# Fitting a helical minibinder to a gamma-glutamylcyclotransferase family protein

A surface that mixes nonpolar and charged side chains poses a chemical problem: a binder must cover the former without stripping water from the latter and leaving them unpaired. The target here, a gamma-glutamylcyclotransferase family protein from Rhabditomorpha, presented such a surface, built from helices and loops. A 67-residue minibinder met it with two helices.

Target sequence: MCPRLPIRVFVYGTLKRGEPNANVLTTTDGQHRFIGEGRTKVPYPLIVASKYNIPFVLNEPGKGYQIQGEVYEIDNVKLTILDALEAYPTLYWRQEEKILMSNNTETTAWIYLMRKWRPDIYEHATPMMSNYSSKCDHGREYVVRYVRAKDILEDDYNLYADIQGDDPADPVSKAASRAKAINDRKYPS

Starting binder sequence: MTALEKLQQIQELLKEELELIKEAGEQVPDDEDAQEKILVLDLNHYNSVNYVKMAKKDVKRYNKRQQ

Computed backbone of the complex, before any changes:
């Protein structure tokens, strides 16, 4: 009997069983337990983009599809490793979402998704999809970390800029701009 | 030595580290404990690869503003 673990995470991309990074869940430090398959209650855009064909969900709720994926229970040690894989919070963000499980129950799980992306991202991506596979006919073969790292280190390429743009809006900067606008309305000169 | 020159040296060390991580993993293919640690090392190395590129961009922007 497997012990229950305190955190649920929903994975929709390369961390799924049979996908290139599944071993990050199963072989690294910390505890994991597969719970089942499900889909997000709220629809989101899921695309494959960037030079290295990385799948990611964009934080645009209500657009796209209910995303198909898998729920795991994990401990805090494993969450730290997943945060490293996803470069949270500098590349991916994470938030809790409602997941409709295939057994007709509902749960809440963390999902990794993008909150910053270049304005023209859709011009350089696959169409939106509901289910990702690295082996699917979308024509965008996933590039493993060794090849990506080697290419990035030897070329004048910037992955974060390819996803987020040359000057992605800083969340702190947006908050400061919003605060100024509120203050200006409250204290008009 | 400038901040950009220091970051470039870090980038060169990351190139060497990439191959050492790969080679180390290949020498212990059936040791589960070693493979686990090498995989985590690979994940952290990859983040450093991207962070050094971002840091260089930020430092270039800072230097431009000082002119």
């Amino acid at each position: 009997m497997c012990p229950r673990l305190p955190i649920r995470v929903f994975v929709y991309g390369t961390l799924k069983r049979g996908e290139p990074n599944a071993n990050v869940l199963t072989t690294t430090d910390g505890q994991h337990r597969f719970i089942g398959e499900g889909r997000t209650k709220v629809p989101y855009p899921l695309i494959v983009a960037s030079k290295y064909n990385i799948p990611f969900v964009l934080n645009e709720p209500g657009k796209g599809y209910q995303i198909q994926g898998e729920v795991y229970e994990i401990d805090n040690v494993k969450l730290t490793i997943l945060d490293a894989l996803e470069a949270y919070p500098t590349l991916y963000w994470r938030q809790e979402e409602k997941i409709l499980m295939s057994n007709n129950t509902e749960t809440t799980a963390w999902i990794y998704l993008m909150r910053k992306w270049r304005p023209d991202i859709y011009e350089h991506a696959t169409p939106m999809m509901s289910n990702y596979s690295s082996k699917c006919d979308h024509g965008r073969e996933y590039v493993v970390r060794y090849v990506r790292a080697k290419d990035i280190l030897e070329d004048d390429y910037n992955l974060y800029a390819d996803i987020q743009g040359d000057d992605p809006a800083d969340p702190v900067s947006k908050a400061a701009s919003r605060a100024k606008a509120i203050n200006d309305r409250k204290y008009p000169s | 030595m400038t901040a950009l020159e220091k970051l470039q040296q870090i980038q060169e060390l990351l190139k060497e580290e990439l191959e050492l991580i790969k080679e180390a993993g290949e020498q212990v293919p059936d040791d589960e404990d070693a493979q686990e640690k090498i995989l985590v090392l690979d994940l952290n190395h990859y983040n450093s690869v991207n962070y050094v590129k971002m840091a260089k961009k930020d430092v270039k922007r800072y230097n431009k503003r000082q002119q």

All structures and binding effects described here came from computation rather than measurement. Each variant was made from, and compared with, the current lead, meaning the best design up to that point.

## 1. Val49Leu and Lys53Leu

With Val49Leu and Lys53Leu, predicted binding came out far weaker than for the starting design. On binder helix 2, Val49 had rested against the target's Ala149, Ile152 and Leu153, while Lys53 had hydrogen-bonded to the target backbone at Ile152, Asp155 and Tyr157. The variant could not be placed reliably on the target. Crowding at position 49 or the loss of lysine's hydrogen bonds may have been responsible.

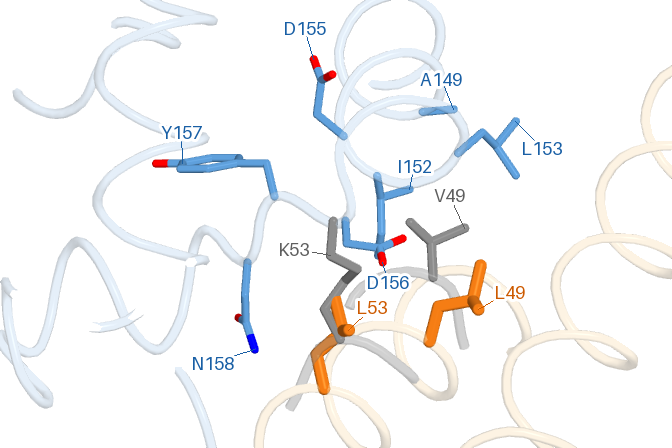
Lys53Leu and Val49Leu, with old side chains gray, new ones orange, and target residues, including Ala149, Ile152 and Leu153, blue. Dashes in these pictures mark polar contacts in a single prediction; the text goes by what most predictions agree on, which may be fewer bonds.

## 2. Leu39Val and Tyr46Glu

Against the starting design, Leu39Val with Tyr46Glu lost on predicted binding. On binder helix 2, Leu39 had touched the target's Asn23, Val24 and Thr28. Binder Tyr46 had lain against the target's Arg145, Arg148, Ala149 and Ile152, hydrogen-bonding to Arg148. Both replacements offered less nonpolar surface, but no dependable complex emerged to show which mattered.

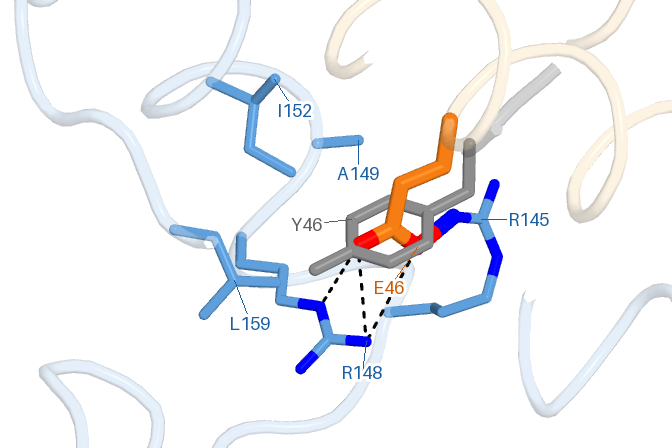
Tyr46Glu beside target Arg145, Arg148, Ala149 and Ile152.

## 3. Tyr46Asp

When Tyr46Asp was made, the binder was predicted to bind far worse, and the starting design remained the current lead. A carboxylate might seem a natural partner for the target's Arg145 and Arg148, yet the binding geometry became uncertain. Aspartate was probably too short and polar to replace a ring that had spanned both arginines and their nonpolar neighbors.

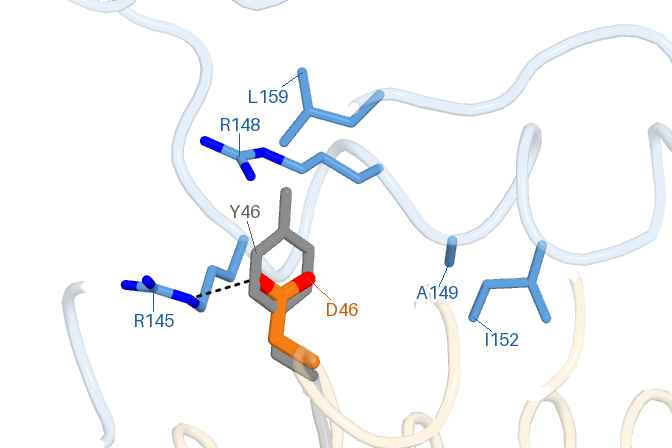
Tyr46Asp beside target Arg145, Arg148, Ala149 and Ile152.

## 4. Gln11Ile and Lys53Met

In this binder, Gln11Ile with Lys53Met greatly boosted predicted binding, and both changes were carried forward. On binder helix 1, Ile11 gave up glutamine's hydrogen bond to the backbone of target Leu153 and only grazed the surface. Binder Met53 lost lysine's hydrogen bonds but nestled among the target's Ile152, Leu153, Asp156, Tyr157 and Asn158, its backbone hydrogen-bonding to Asn158. A flexible, uncharged chain plausibly filled this niche without the cost of burying a charge, although this variant alone could not assign credit.

Elsewhere, binder Lys56 gained a salt bridge to target Asp156, and binder Lys57 met target Ala161. The binder's Val49 and Tyr51 lost contact with target Ala149 and Tyr160, respectively.

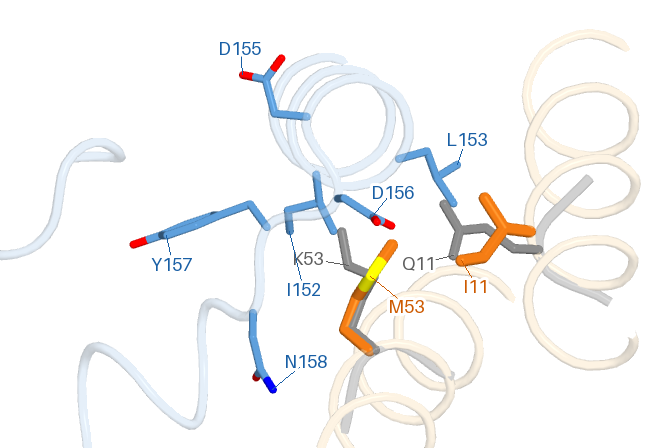
Lys53Met and Gln11Ile with target Ile152, Leu153 and Asp155 through Asn158.

## 5. Tyr51His and Lys56Asp

With Tyr51His and Lys56Asp, computed binding came out far weaker than for the current lead. Binder Tyr51 had touched and hydrogen-bonded to target Thr90, and binder Lys56 had paired with target Asp156. No trustworthy arrangement was found for the variant. Histidine's shorter reach and repulsion between the aspartates were both possible causes.

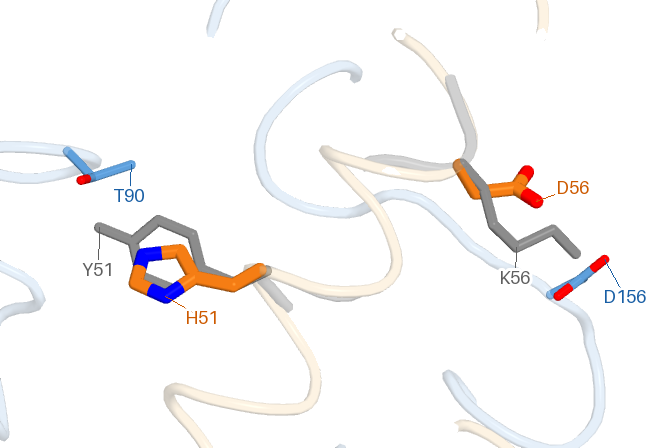
Tyr51His and Lys56Asp, laid onto the earlier design's pose, with target Thr90 and Asp156.

## 6. Leu43Tyr

Against the current lead, Leu43Tyr lost on modelled binding. On binder helix 2, tyrosine kept leucine's contacts with the target's Leu85 and Arg145 and also reached Ile81, but binder Tyr46 parted from target Ile152. The bulkier side chain may have disturbed neighboring packing that was worth more than the added contact.

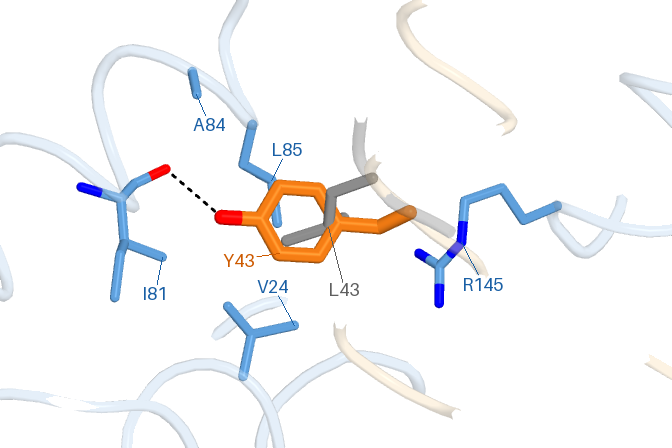
Leu43Tyr among target Val24, Ile81, Ala84, Leu85 and Arg145.

## 7. Leu43Ile

When Leu43Ile was made, the binder was predicted to bind better, and the change joined Gln11Ile and Lys53Met in the current lead. Isoleucine retained contact with target Leu85 and exchanged Arg145 for Val24 and Ala84. Branching closer to the backbone apparently suited this nonpolar patch, even though binder Lys57 loosened from target Ala161 and Asp166.

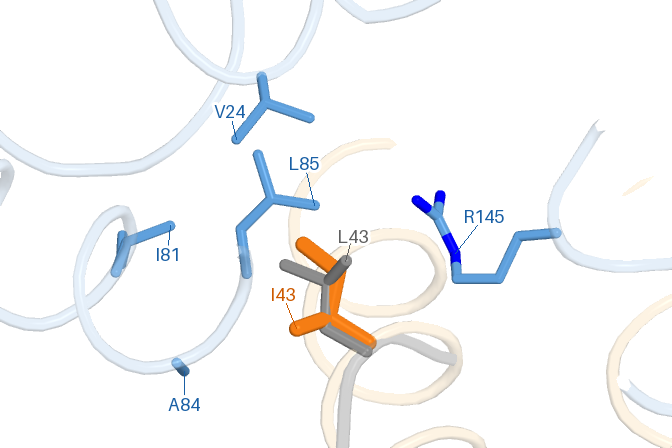
Leu43Ile among target Val24, Ile81, Ala84, Leu85 and Arg145.

## 8. Ile11Arg and Met53Glu

In this binder, Ile11Arg with Met53Glu sharply reduced predicted binding. Binder Arg11 formed a salt bridge with target Asp156 and a hydrogen bond to the backbone of target Leu153. Binder Glu53, however, lost methionine's contacts with target Ile152 and Leu153 and brought negative charge close to Asp156. The damage at position 53 probably outweighed anything gained at position 11.

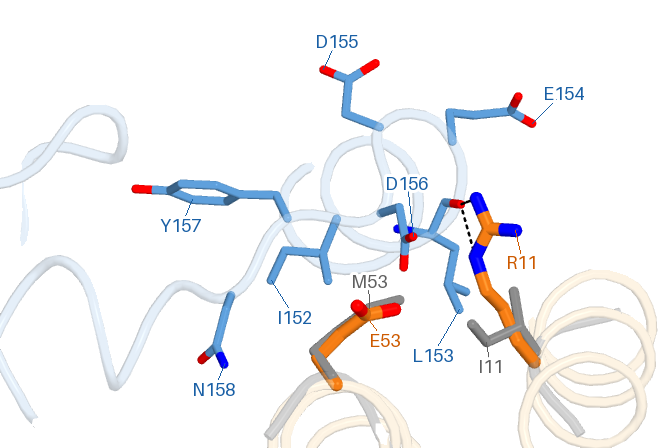
Met53Glu and Ile11Arg with target Ile152 through Asn158.

## 9. Leu18Phe

With Leu18Phe, predicted binding came out far weaker than for the current lead. On binder helix 1, phenylalanine touched the same target residues as leucine had: Tyr146, Ala149 and Lys150. However, binder Glu19 lost its packing and hydrogen bond with target Tyr146 and its salt bridge to target Lys150. The larger ring seemed to fit only at its neighbor's expense.

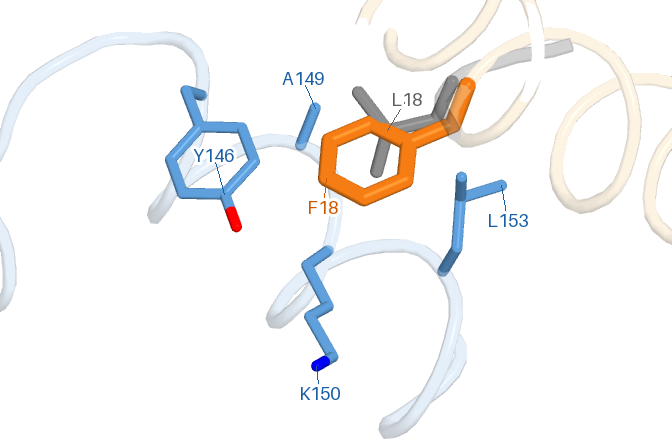
Leu18Phe beside target Tyr146, Ala149, Lys150 and Leu153.

## 10. Lys57Glu and Arg61Lys

Against the current lead, Lys57Glu with Arg61Lys roughly tied on predicted binding, and neither was kept. Binder Lys57 had only brushed the target. Glu57 gained a hydrogen bond to target Asn158 while binder Met53 lost its own, perhaps an even exchange. Binder position 61 made no lasting contact with either side chain.

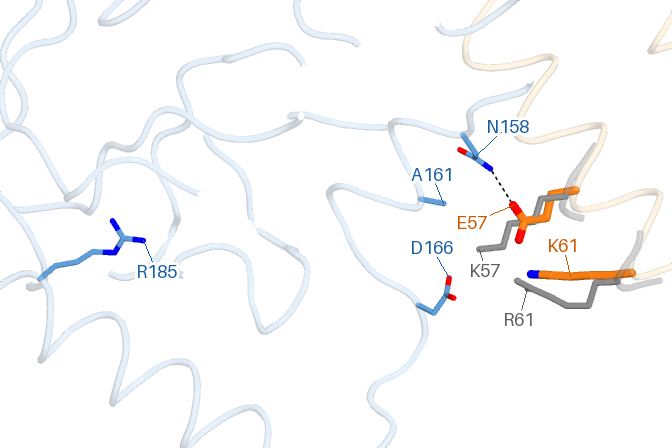
Lys57Glu and Arg61Lys with target Asn158, Ala161, Asp166 and Arg185.

## 11. Tyr46Arg and Asp58Val

When Tyr46Arg and Asp58Val were made, the binder was predicted to bind far worse. No reliable complex was obtained. Binder Asp58 had lacked a steady partner on the target, so suspicion fell on position 46, where arginine removed the aromatic ring and would have brought positive charge toward the target's Arg145 and Arg148.

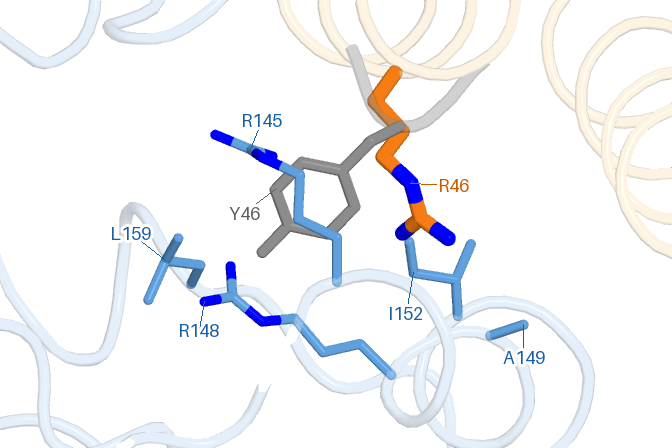
Tyr46Arg beside target Arg145, Arg148, Ala149 and Ile152.

## 12. Lys57Glu

In this binder, Lys57Glu alone did not appreciably alter predicted binding and was not retained. Lysine had skimmed the target's Asn158, Ala161 and Asp166, and glutamate lay just as loosely by Asn158 and Pro168. Tolerance of a charge reversal suggested a position largely surrounded by water.

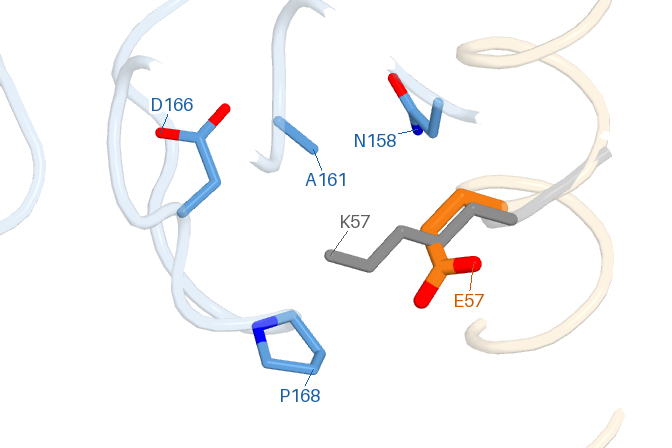
Lys57Glu with target Asn158, Ala161, Asp166 and Pro168.

## 13. Ile11Gln and Lys57Glu

With Ile11Gln and Lys57Glu, computed binding came out about equal to that of the current lead, which stayed in place. The restored binder Gln11 hydrogen-bonded to target Asp156 and the Leu153 backbone, while binder Met53 lost its hydrogen bond to target Asn158. Since Lys57Glu alone had been neutral, isoleucine at position 11 appeared dispensable, pointing to Lys53Met as the main source of the gain in variant 4.

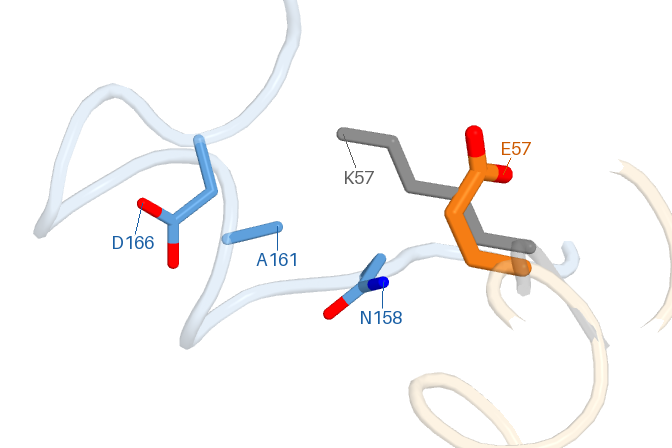
Lys57Glu with target Asn158, Ala161 and Asp166.

## 14. Glu32Lys

Against the current lead, Glu32Lys roughly tied on predicted binding and was set aside. Neither side chain at this position on binder helix 2 engaged the target consistently, which probably explained the indifference to charge.

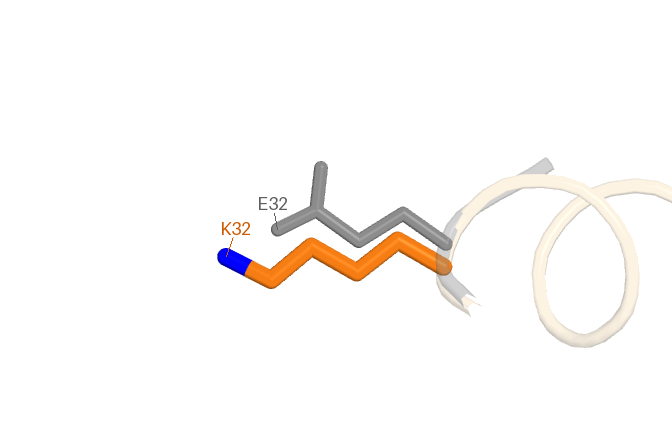
Glu32Lys, with no target residue near enough to be drawn.

## 15. Met53Gln and Met54Phe

When Met53Gln and Met54Phe were made, the binder was predicted to bind far worse. Binder Phe54 preserved methionine's contacts with target Thr90 and Tyr160. Binder Gln53 still touched target Asp156 and Tyr157 but lost Ile152, Leu153 and Asn158, and binder Asp42 no longer packed against target Arg145. A polar amide at position 53 was the likelier cause, though the bulk of Phe54 could not be excluded.

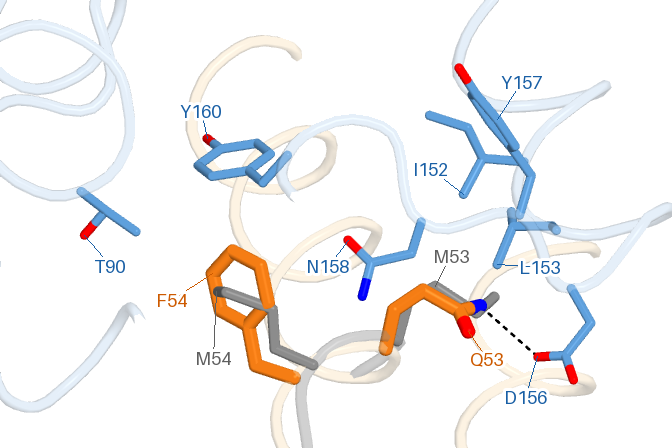
Met53Gln and Met54Phe with target residues including Thr90, Ile152, Leu153 and Tyr160.

## 16. Arg61Lys

In this binder, Arg61Lys left predicted binding essentially unaltered and was not kept. The change preserved the positive charge near the end of binder helix 2, and neither side chain held a persistent contact with the target.

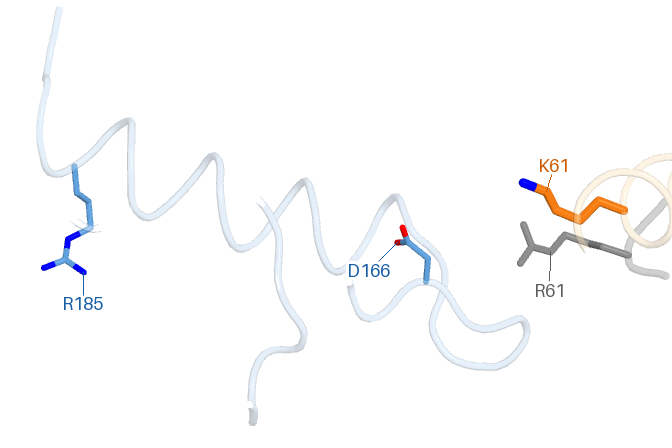
Arg61Lys with target Asp166 and Arg185.

## The resulting design and the target's preferences

The best design overall was variant 7, which carried Gln11Ile, Leu43Ile and Lys53Met. It was predicted to bind far better than the starting design, and its interface was modelled with confidence.

Final binder sequence: MTALEKLQQIIELLKEELELIKEAGEQVPDDEDAQEKILVLDINHYNSVNYVMMAKKDVKRYNKRQQ

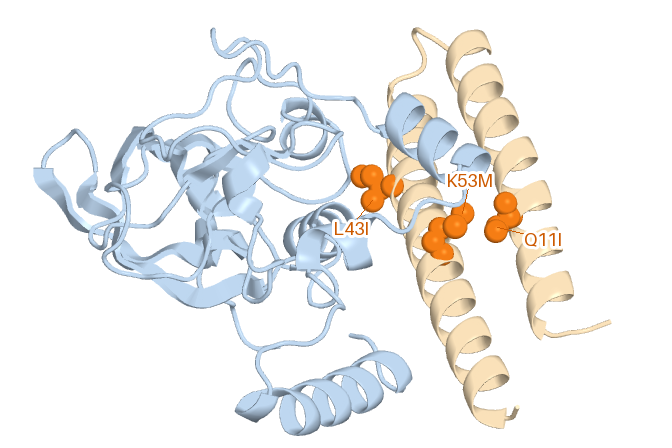
The whole final complex, with the target pale blue, the binder pale orange, and the side chains changed by Gln11Ile, Leu43Ile and Lys53Met as orange spheres.

The predictions favored closely fitted, uncharged side chains along binder helix 2: isoleucine at position 43 against the target's Val24, Ala84 and Leu85, tyrosine at 46 across the target's Arg145 and Arg148, and methionine at 53 between the target's Ile152, Leu153 and the following loop. On helix 1 they favored leucine at 18, which left binder Glu19 able to pair with target Lys150. The binder's Leu39, Val49, Tyr51, Met54 and Lys56 also lined the interface, but were changed only in pairs, so their individual requirements remained uncertain.

Binder positions 32, 57 and 61 tolerated the changes tried, and position 11 accepted glutamine or isoleucine. The predictions argued against aromatic bulk at 18 and 43, charged replacements for the ring at 46 and, less directly, charged or polar side chains at 53.